Biochemist: The target is an anti-anti-sigma factor from Nocardioidaceae: MRTPAHVLLHDEAVVTLTEADVAEGTAELRWQLRDLVLSGVRRIVVDVAAIDRLPSTTLAALLSAHRACRARGGGVRIRNPNRATLDLLRHTGLHRVFAVEPAPAATDR

The starting minibinder is: MKKKIKILRHLKRKAKRILPKILPLLDSDEESKDSKKKFRKYVLQFLVILEEYYRIRREREREREKERERERDRDY

Folding the sequences together gives this model.
């Protein structure tokens, strides 16, 4: 029995971004996201803990993936944004599109 | 610095006007090729604005840091 574990309880994938990924542009990210959606993933968590500034081209890739995931009842979530990224999402309204994890660090003073 | 604040406010307002055009297209799926084309168009417009916003905000933060350093070095 070699059913991939992600068939029954796996409809979520985590993509961890690095500064190198961002510096090279978004082509690799778009391929990864497309592959995930085509494989049946409905929820994608994009971990941006290593990212100082999230480029707008990266946001475009995430919006496209979000649309694809929404067609299957899911979406894209952003994990570990720094303050600058969180402020950008809030000031542009994108916080209404992408759920954020974890909540901003107001609990850790 | 005040000119940049006005520009940032203007860019935020533009982004907030475009986002409502994008939001319904996220769920527009039984749609024509026209819907996909509109989605890419509005996302591109939105990102051009965000890119300019981010660039100006970074430049403004850099100027504020230099101002603080000069003020602290002069007040002793």
């Amino acid at each position: 029995m070699r059913t991939p574990a992600h068939v029954l309880l796996h409809d979520e994938a985590v993509v961890t971004l690095t500064e190198a990924d961002v510096a090279e542009g978004t082509a690799e990210l778009r391929w990864q996201l497309r592959d995930l959606v085509l494989s049946g993933v409905r929820r994608i968590v994009v971990d941006v803990a290593a990212i100082d500034r999230l480029p707008s081209t990266t946001l475009a890739a995430l919006l496209s993936a979000h649309r694809a995931c929404r067609a299957r009842g899911g979406g894209v979530r952003i994990r570990n944004p720094n303050r600058a990224t969180l402020d950008l999402l809030r000031h542009t309204g994108l916080h209404r599109v992408f759920a954020v994890e974890p909540a901003p660090a107001a609990t850790d003073r | 610095m005040k000119k940049k604040i006005k520009i940032l406010r203007h860019l935020k307002r533009k982004a907030k006007r475009i986002l409502p055009k994008i939001l319904p297209l996220l769920d527009s799926d039984e749609e024509s090729k026209d819907s996909k084309k509109k989605f890419r168009k509005y996302v591109l417009q939105f990102l051009v604005i965000l890119e300019e916003y981010y660039r100006i905000r970074r430049e403004r933060e850099r100027e504020r840091e230099k101002e603080r350093e000069r003020e602290r070095d002069r007040d002793y």

Structural biologist: Every structure and effect on binding here is predicted, not measured.

Biochemist: In which direction does D27Q push binding?

Structural biologist: Downward, in the prediction. D27, on the binder's first helix, forms a salt bridge with target R70. Glutamine lacks the negative charge, which may be why the variant has no reliable pose. The starting design remains the parent, our best so far.

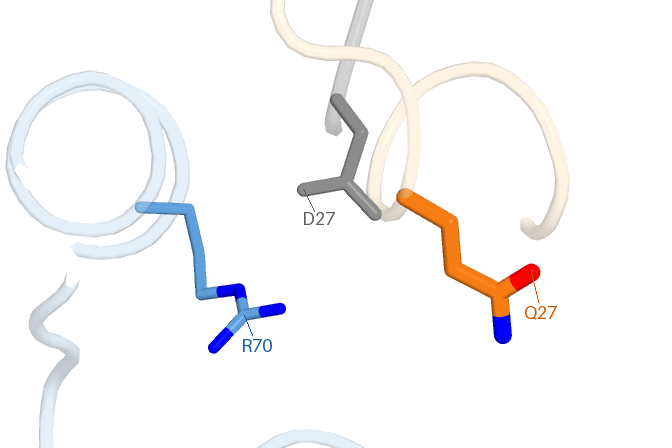
D27Q beside target R70, with the old side chain gray, the new one orange and target residues blue. Each close-up shows one of several predicted models, with close polar atoms joined by dashes; the text counts only contacts that most of the models share.

Biochemist: For L25F/F39L, does binding improve or deteriorate?

Structural biologist: It is predicted to deteriorate sharply. Binder L25 hydrogen-bonds through its backbone to target R67, while F39, on the second helix, rests against target L63, S64 and R67. The variant's placement is uncertain, and either swap could be responsible.

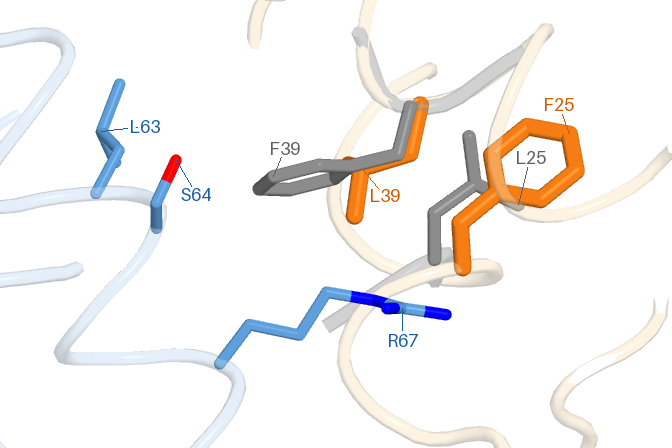
L25F/F39L overlaid on the parent's pose, with target L63, S64 and R67.

Biochemist: Your verdict on L25H/F39Y: help, hindrance or neither?

Structural biologist: A predicted hindrance, again without a dependable pose. Both swaps add polar groups to greasy positions, perhaps at a cost in shedding water, but their effects can't be separated.

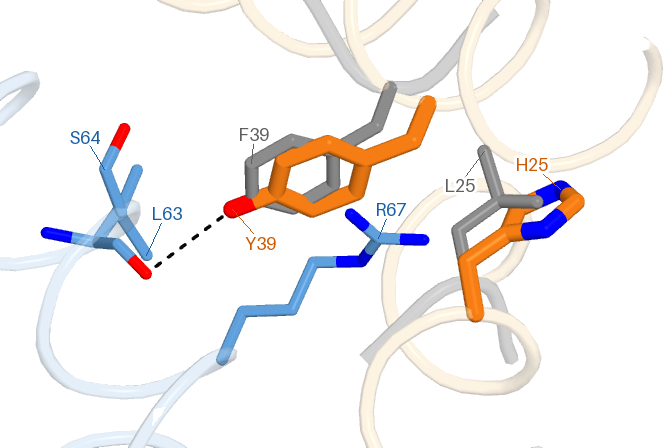
L25H/F39Y near target L63, S64 and R67.

Biochemist: Claim: E51D binds better than the parent. Agree?

Structural biologist: Disagree; it is modelled as about equal. E51, on the second helix, lies against target S56. The shorter aspartate only grazes target S56 and R53, and binder K12 loses touch with target H91. We keep the parent.

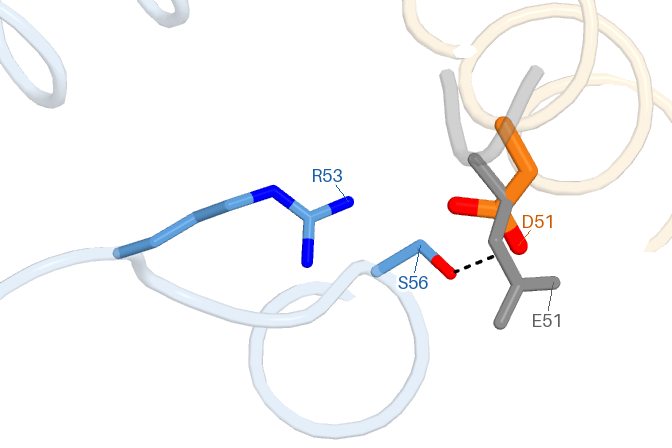
E51D with target R53 and S56.

Biochemist: Is F39T/F46Y likely to make the binder stickier?

Structural biologist: No, likely far less sticky, and no convincing pose emerges. Threonine removes the ring at 39, while tyrosine adds a hydroxyl where binder F46 meets target T92 and L94. Either could spoil the hydrophobic packing.

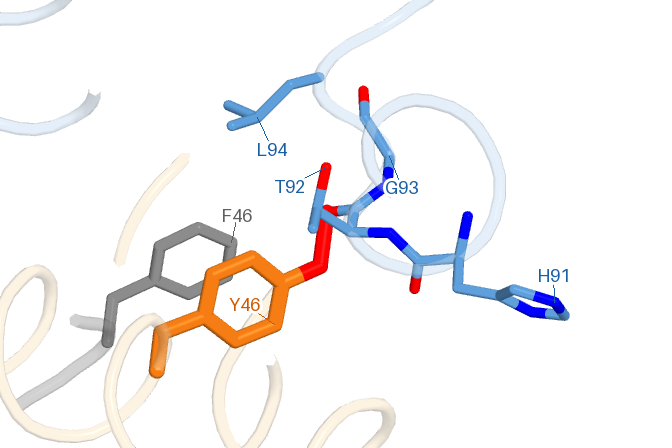
F46Y with target H91, T92, G93 and L94.

Biochemist: Which way does E51K push binding?

Structural biologist: Nowhere; predicted binding stays put, as does the parent. Lysine only brushes target S56, where glutamate nestled. Tolerating a reversal suggests that charge matters little here.

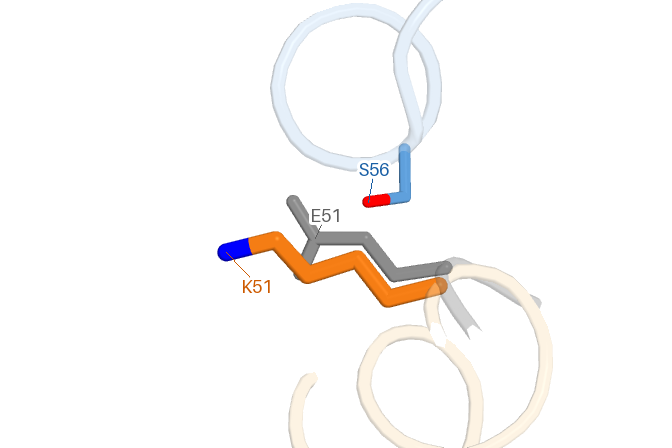
E51K beside target S56.

Biochemist: For E51N, what is the direction of any change?

Structural biologist: Essentially none is predicted, so we keep glutamate. Neutral asparagine also makes just glancing contact with target S56, so the original packing seems dispensable.

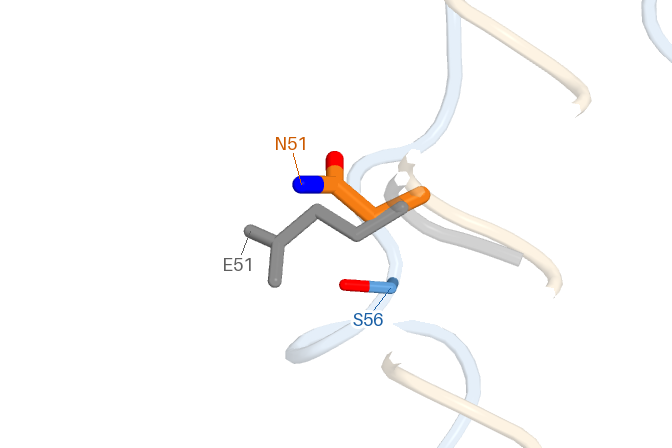
E51N beside target S56.

Biochemist: Is L19I a help, a hindrance or neither?

Structural biologist: A predicted help, and it becomes the parent. On the first helix, leucine touches only target G93, whereas isoleucine also reaches L94, R96 and V97. Binder A15 and K16 now meet target T92, and binder L23 meets R96. Branching nearer the backbone may seat this helix better, outweighing the lost contact of binder L50 with T92 and the salt bridge of binder R57 with target D87.

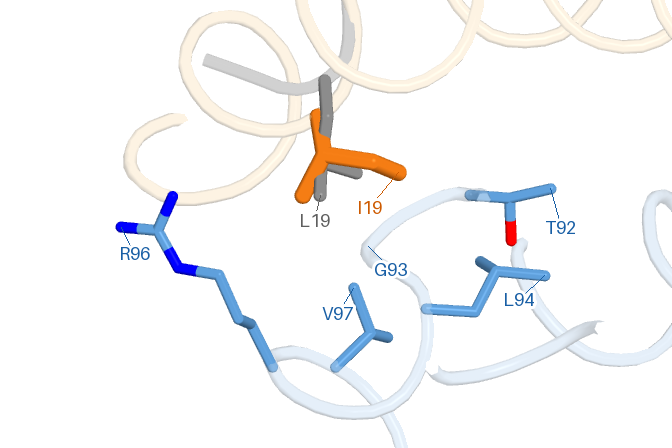
L19I with target T92, G93, L94, R96 and V97.

Biochemist: Claim: K36T is a better binder than the parent.

Structural biologist: Agreed, it is predicted to bind better and is carried forward. K36, on the second helix, scarcely reaches target R67, while threonine hydrogen-bonds to it. Replacing a positive charge near arginine with a small hydrogen-bond acceptor plausibly explains the gain.

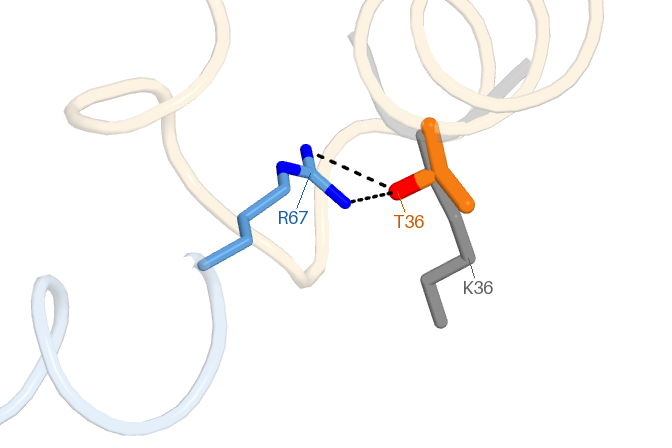
K36T beside target R67.

Biochemist: Is L26W likely to make it stickier?

Structural biologist: No, it is expected to be much less sticky. L26, on the first helix, fits against target H66, R67 and V97. Tryptophan may be too bulky for that space, though the variant's pose is too uncertain to tell.

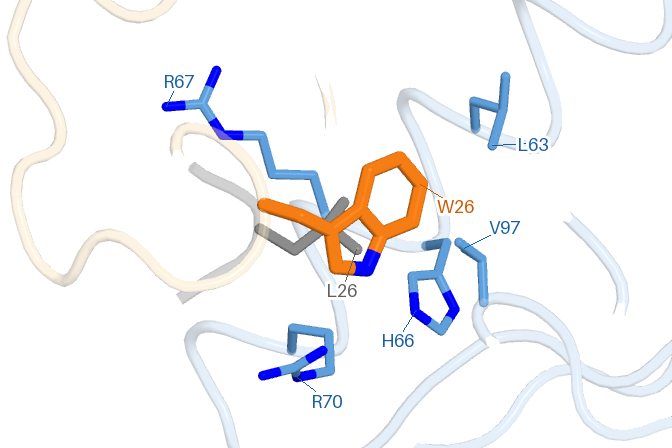
L26W with target L63, H66, R67, R70 and V97.

Biochemist: In which direction does L47A/E51T push binding?

Structural biologist: Upward, by prediction, giving a new parent. On the second helix, L47 lies against target S56 and A60. Alanine gives up A60 but keeps S56 and adds a backbone hydrogen bond to it. T51 preserves the hydrogen bond that E51 makes to S56 in the outgoing parent. Binder I22 and L50 gain target L63 and L88, respectively, while binder A15 leaves T92. Smaller side chains may allow a closer approach, but neither swap earns the credit alone.

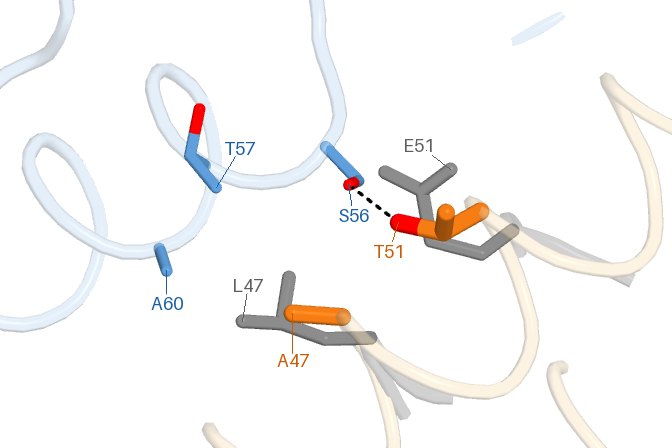
L47A/E51T with target S56, T57 and A60.

Biochemist: For F46V, does binding rise or fall?

Structural biologist: It falls steeply in the prediction. Phenylalanine covers target T92 and L94, while valine makes no lasting contact. Binder I19 and I22 also lose target G93 and L63, respectively, and a new salt bridge from binder E61 to target R53 doesn't compensate. The ring appears to be an anchor.

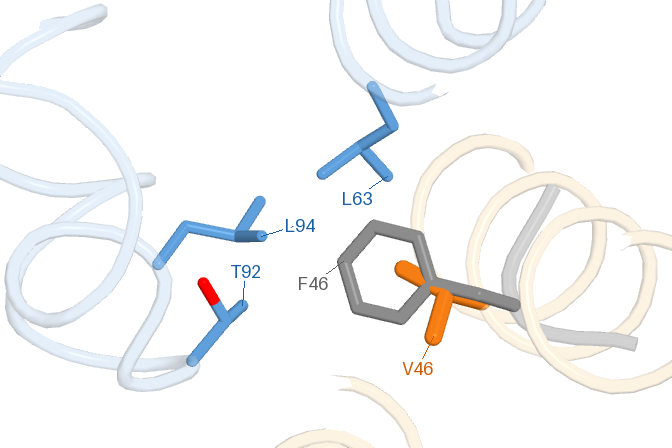
F46V with target L63, T92 and L94.

Biochemist: What is your verdict on L23V/Y54R?

Structural biologist: Neither help nor hindrance in the prediction, so the parent stands. Valine at 23 gives up target R96 and just skims V97. Binder Y54, on the second helix, leans on target R53 and L88. Arginine keeps L88 and hydrogen-bonds to target S56 and the backbone of target L54, but brings like charge near R53. Gains and losses may cancel.

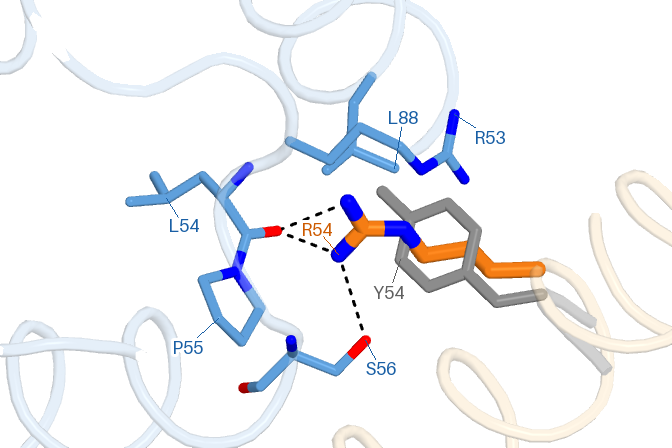
Y54R with target R53, L54, P55, S56 and L88.

Biochemist: Claim: K12R/S35A outdoes the parent.

Structural biologist: Agreed, predicted binding improves, and this becomes the parent. On the first helix, arginine keeps lysine's packing against target H91 and adds a hydrogen bond. Position 35 hardly contacts target R67 as either serine or alanine. Binder Y54 gains target P55, while binder I22 loses L63. The new bond is a plausible cause, but the swaps aren't tested separately.

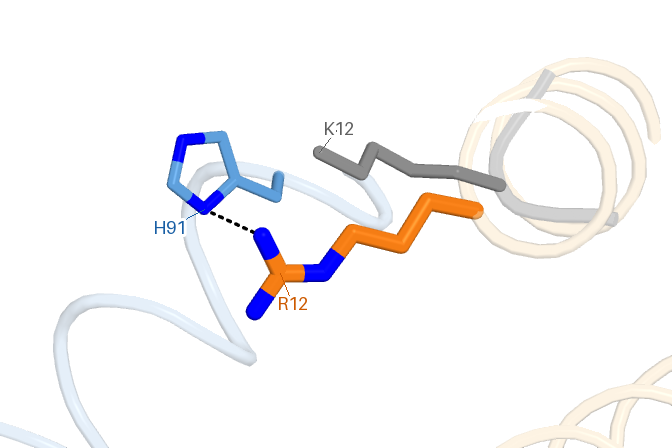
K12R beside target H91.

Biochemist: Is D27Y likely to make it stickier?

Structural biologist: No, likely much less sticky. Tyrosine lies against target R70 but cannot form the salt bridge, and binder K16, I19 and L23 lose target T92, G93 and R96, respectively. Together with D27Q, this suggests the negative charge helps hold the first helix in place.

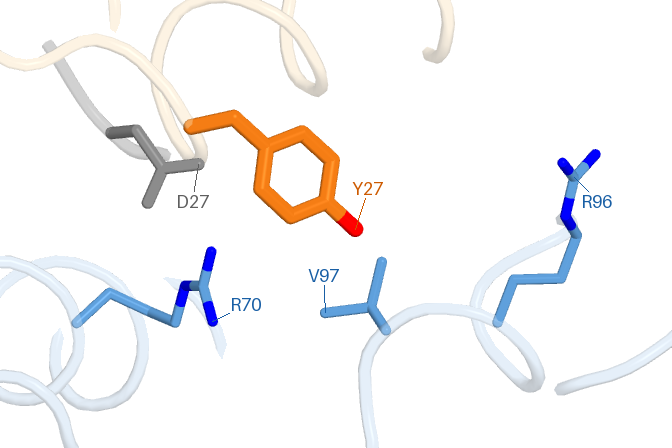
D27Y with target R70, R96 and V97.

Biochemist: Which way does L26E push binding?

Structural biologist: Far downward in the prediction, with no trustworthy pose. Binder L26 now sits among target H66, R67, R70 and V97. Those arginines might seem to invite glutamate, but this result and L26W suggest a space suited to a medium-sized hydrophobic group.

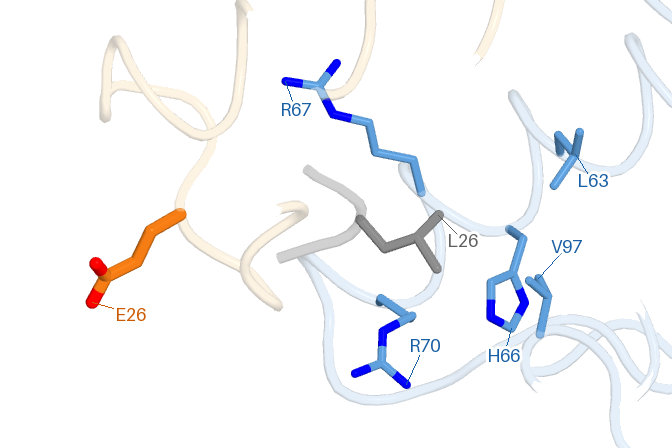
L26E overlaid on the parent's pose, with target L63, H66, R67, R70 and V97.

Biochemist: For E31R/Y54R, what is the direction of any change?

Structural biologist: Strongly downward, as modelled. E31, in the binder's connecting loop, has no persistent target contact. Arginine there touches target A71 but puts positive charge near R67. Binder S28 and D29 lose their hydrogen bonds to R67, and binder E30 leaves A71. Arginine at 54 keeps tyrosine's bond to the backbone of target L54 but loses its packing on R53, P55 and L88. Repulsion at the loop may contribute, though either swap could matter.

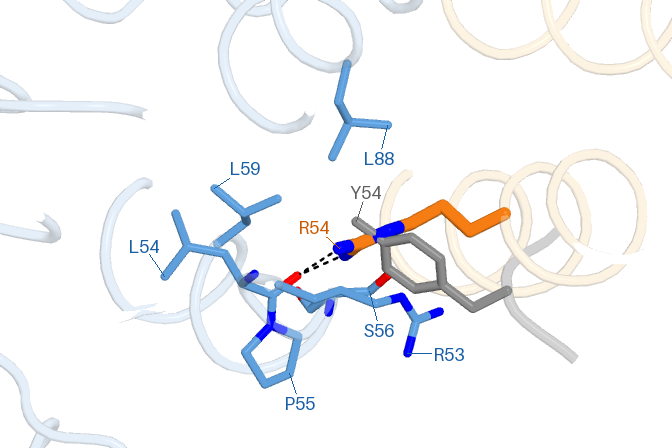
Y54R with target R53, L54, P55, S56, L59 and L88.

Biochemist: Q45L/Y54R: help, hindrance or neither?

Structural biologist: A large predicted hindrance, with the pose left unresolved. Q45, on the second helix, makes no consistent target contact, so the interface doesn't explain its role. Losing tyrosine's packing might hurt, but Y54R is tolerated alongside L23V in an earlier parent, so I can't blame it alone.

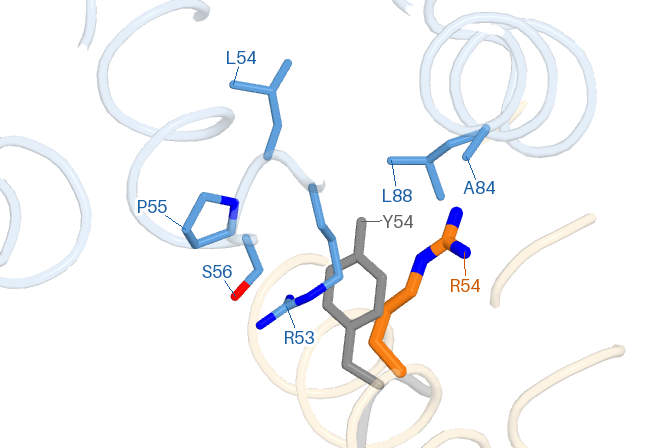
Y54R overlaid on the parent's pose, with target R53, L54, P55, S56, A84 and L88.

Biochemist: Claim: I19Q binds better than the parent.

Structural biologist: Disagree; it is predicted to bind far worse. In this parent, isoleucine touches target G93 and L94. Glutamine keeps G93 but trades L94 for T92, while binder K16 and L23 lose target T92 and R96, respectively. A polar amide probably suits this greasy patch poorly.

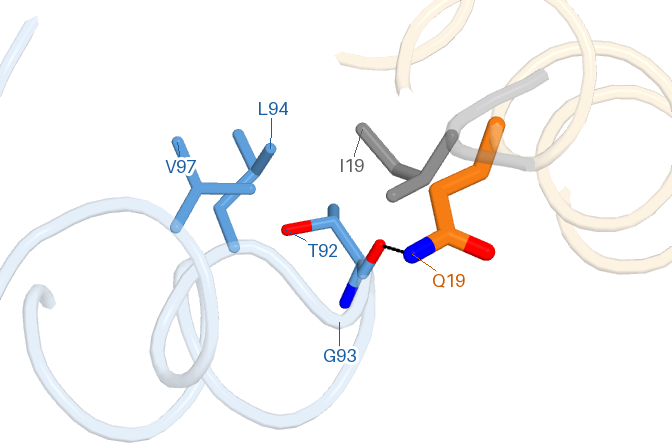
I19Q with target T92, G93, L94 and V97.

Biochemist: Which design comes out best overall?

Structural biologist: The one carrying K12R/L19I/S35A/K36T/L47A/E51T, which has a confidently modelled interface and far better predicted binding than the start.

Its sequence is: MKKKIKILRHLRRKAKRIIPKILPLLDSDEESKDATKKFRKYVLQFAVILTEYYRIRREREREREKERERERDRDY

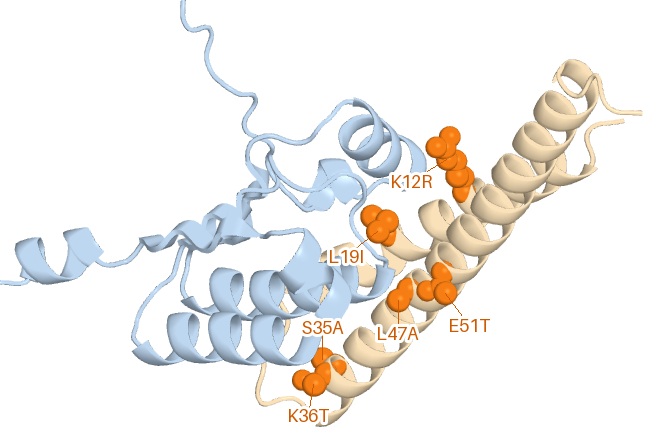
The final complex, with the target pale blue, the binder pale orange and side chains that differ from the start as orange spheres.

Biochemist: So what does this target want from a binder?

Structural biologist: The predictions favor a well-fitted hydrophobic core: isoleucine at binder position 19 against target G93 and L94, leucine at 26 against H66 and V97, and phenylalanine at 46 over T92 and L94. Binder F39, against target L63, also looks worth keeping, though it is only changed in paired swaps.

Around that core, they favor aspartate at 27 for target R70, and threonine at 36 joining the binder loop's hydrogen bonds to target R67. With less certainty, they support arginine at 12 for target H91, small residues at 47 and 51 beside target S56, and tyrosine at 54 against target P55 and L88. Position 51 is forgiving of charge.

They argue against glutamine at 19, bulk or charge at 26, losing the acid at 27, shrinking the ring at 46 and, more tentatively, placing positive charge near target R67.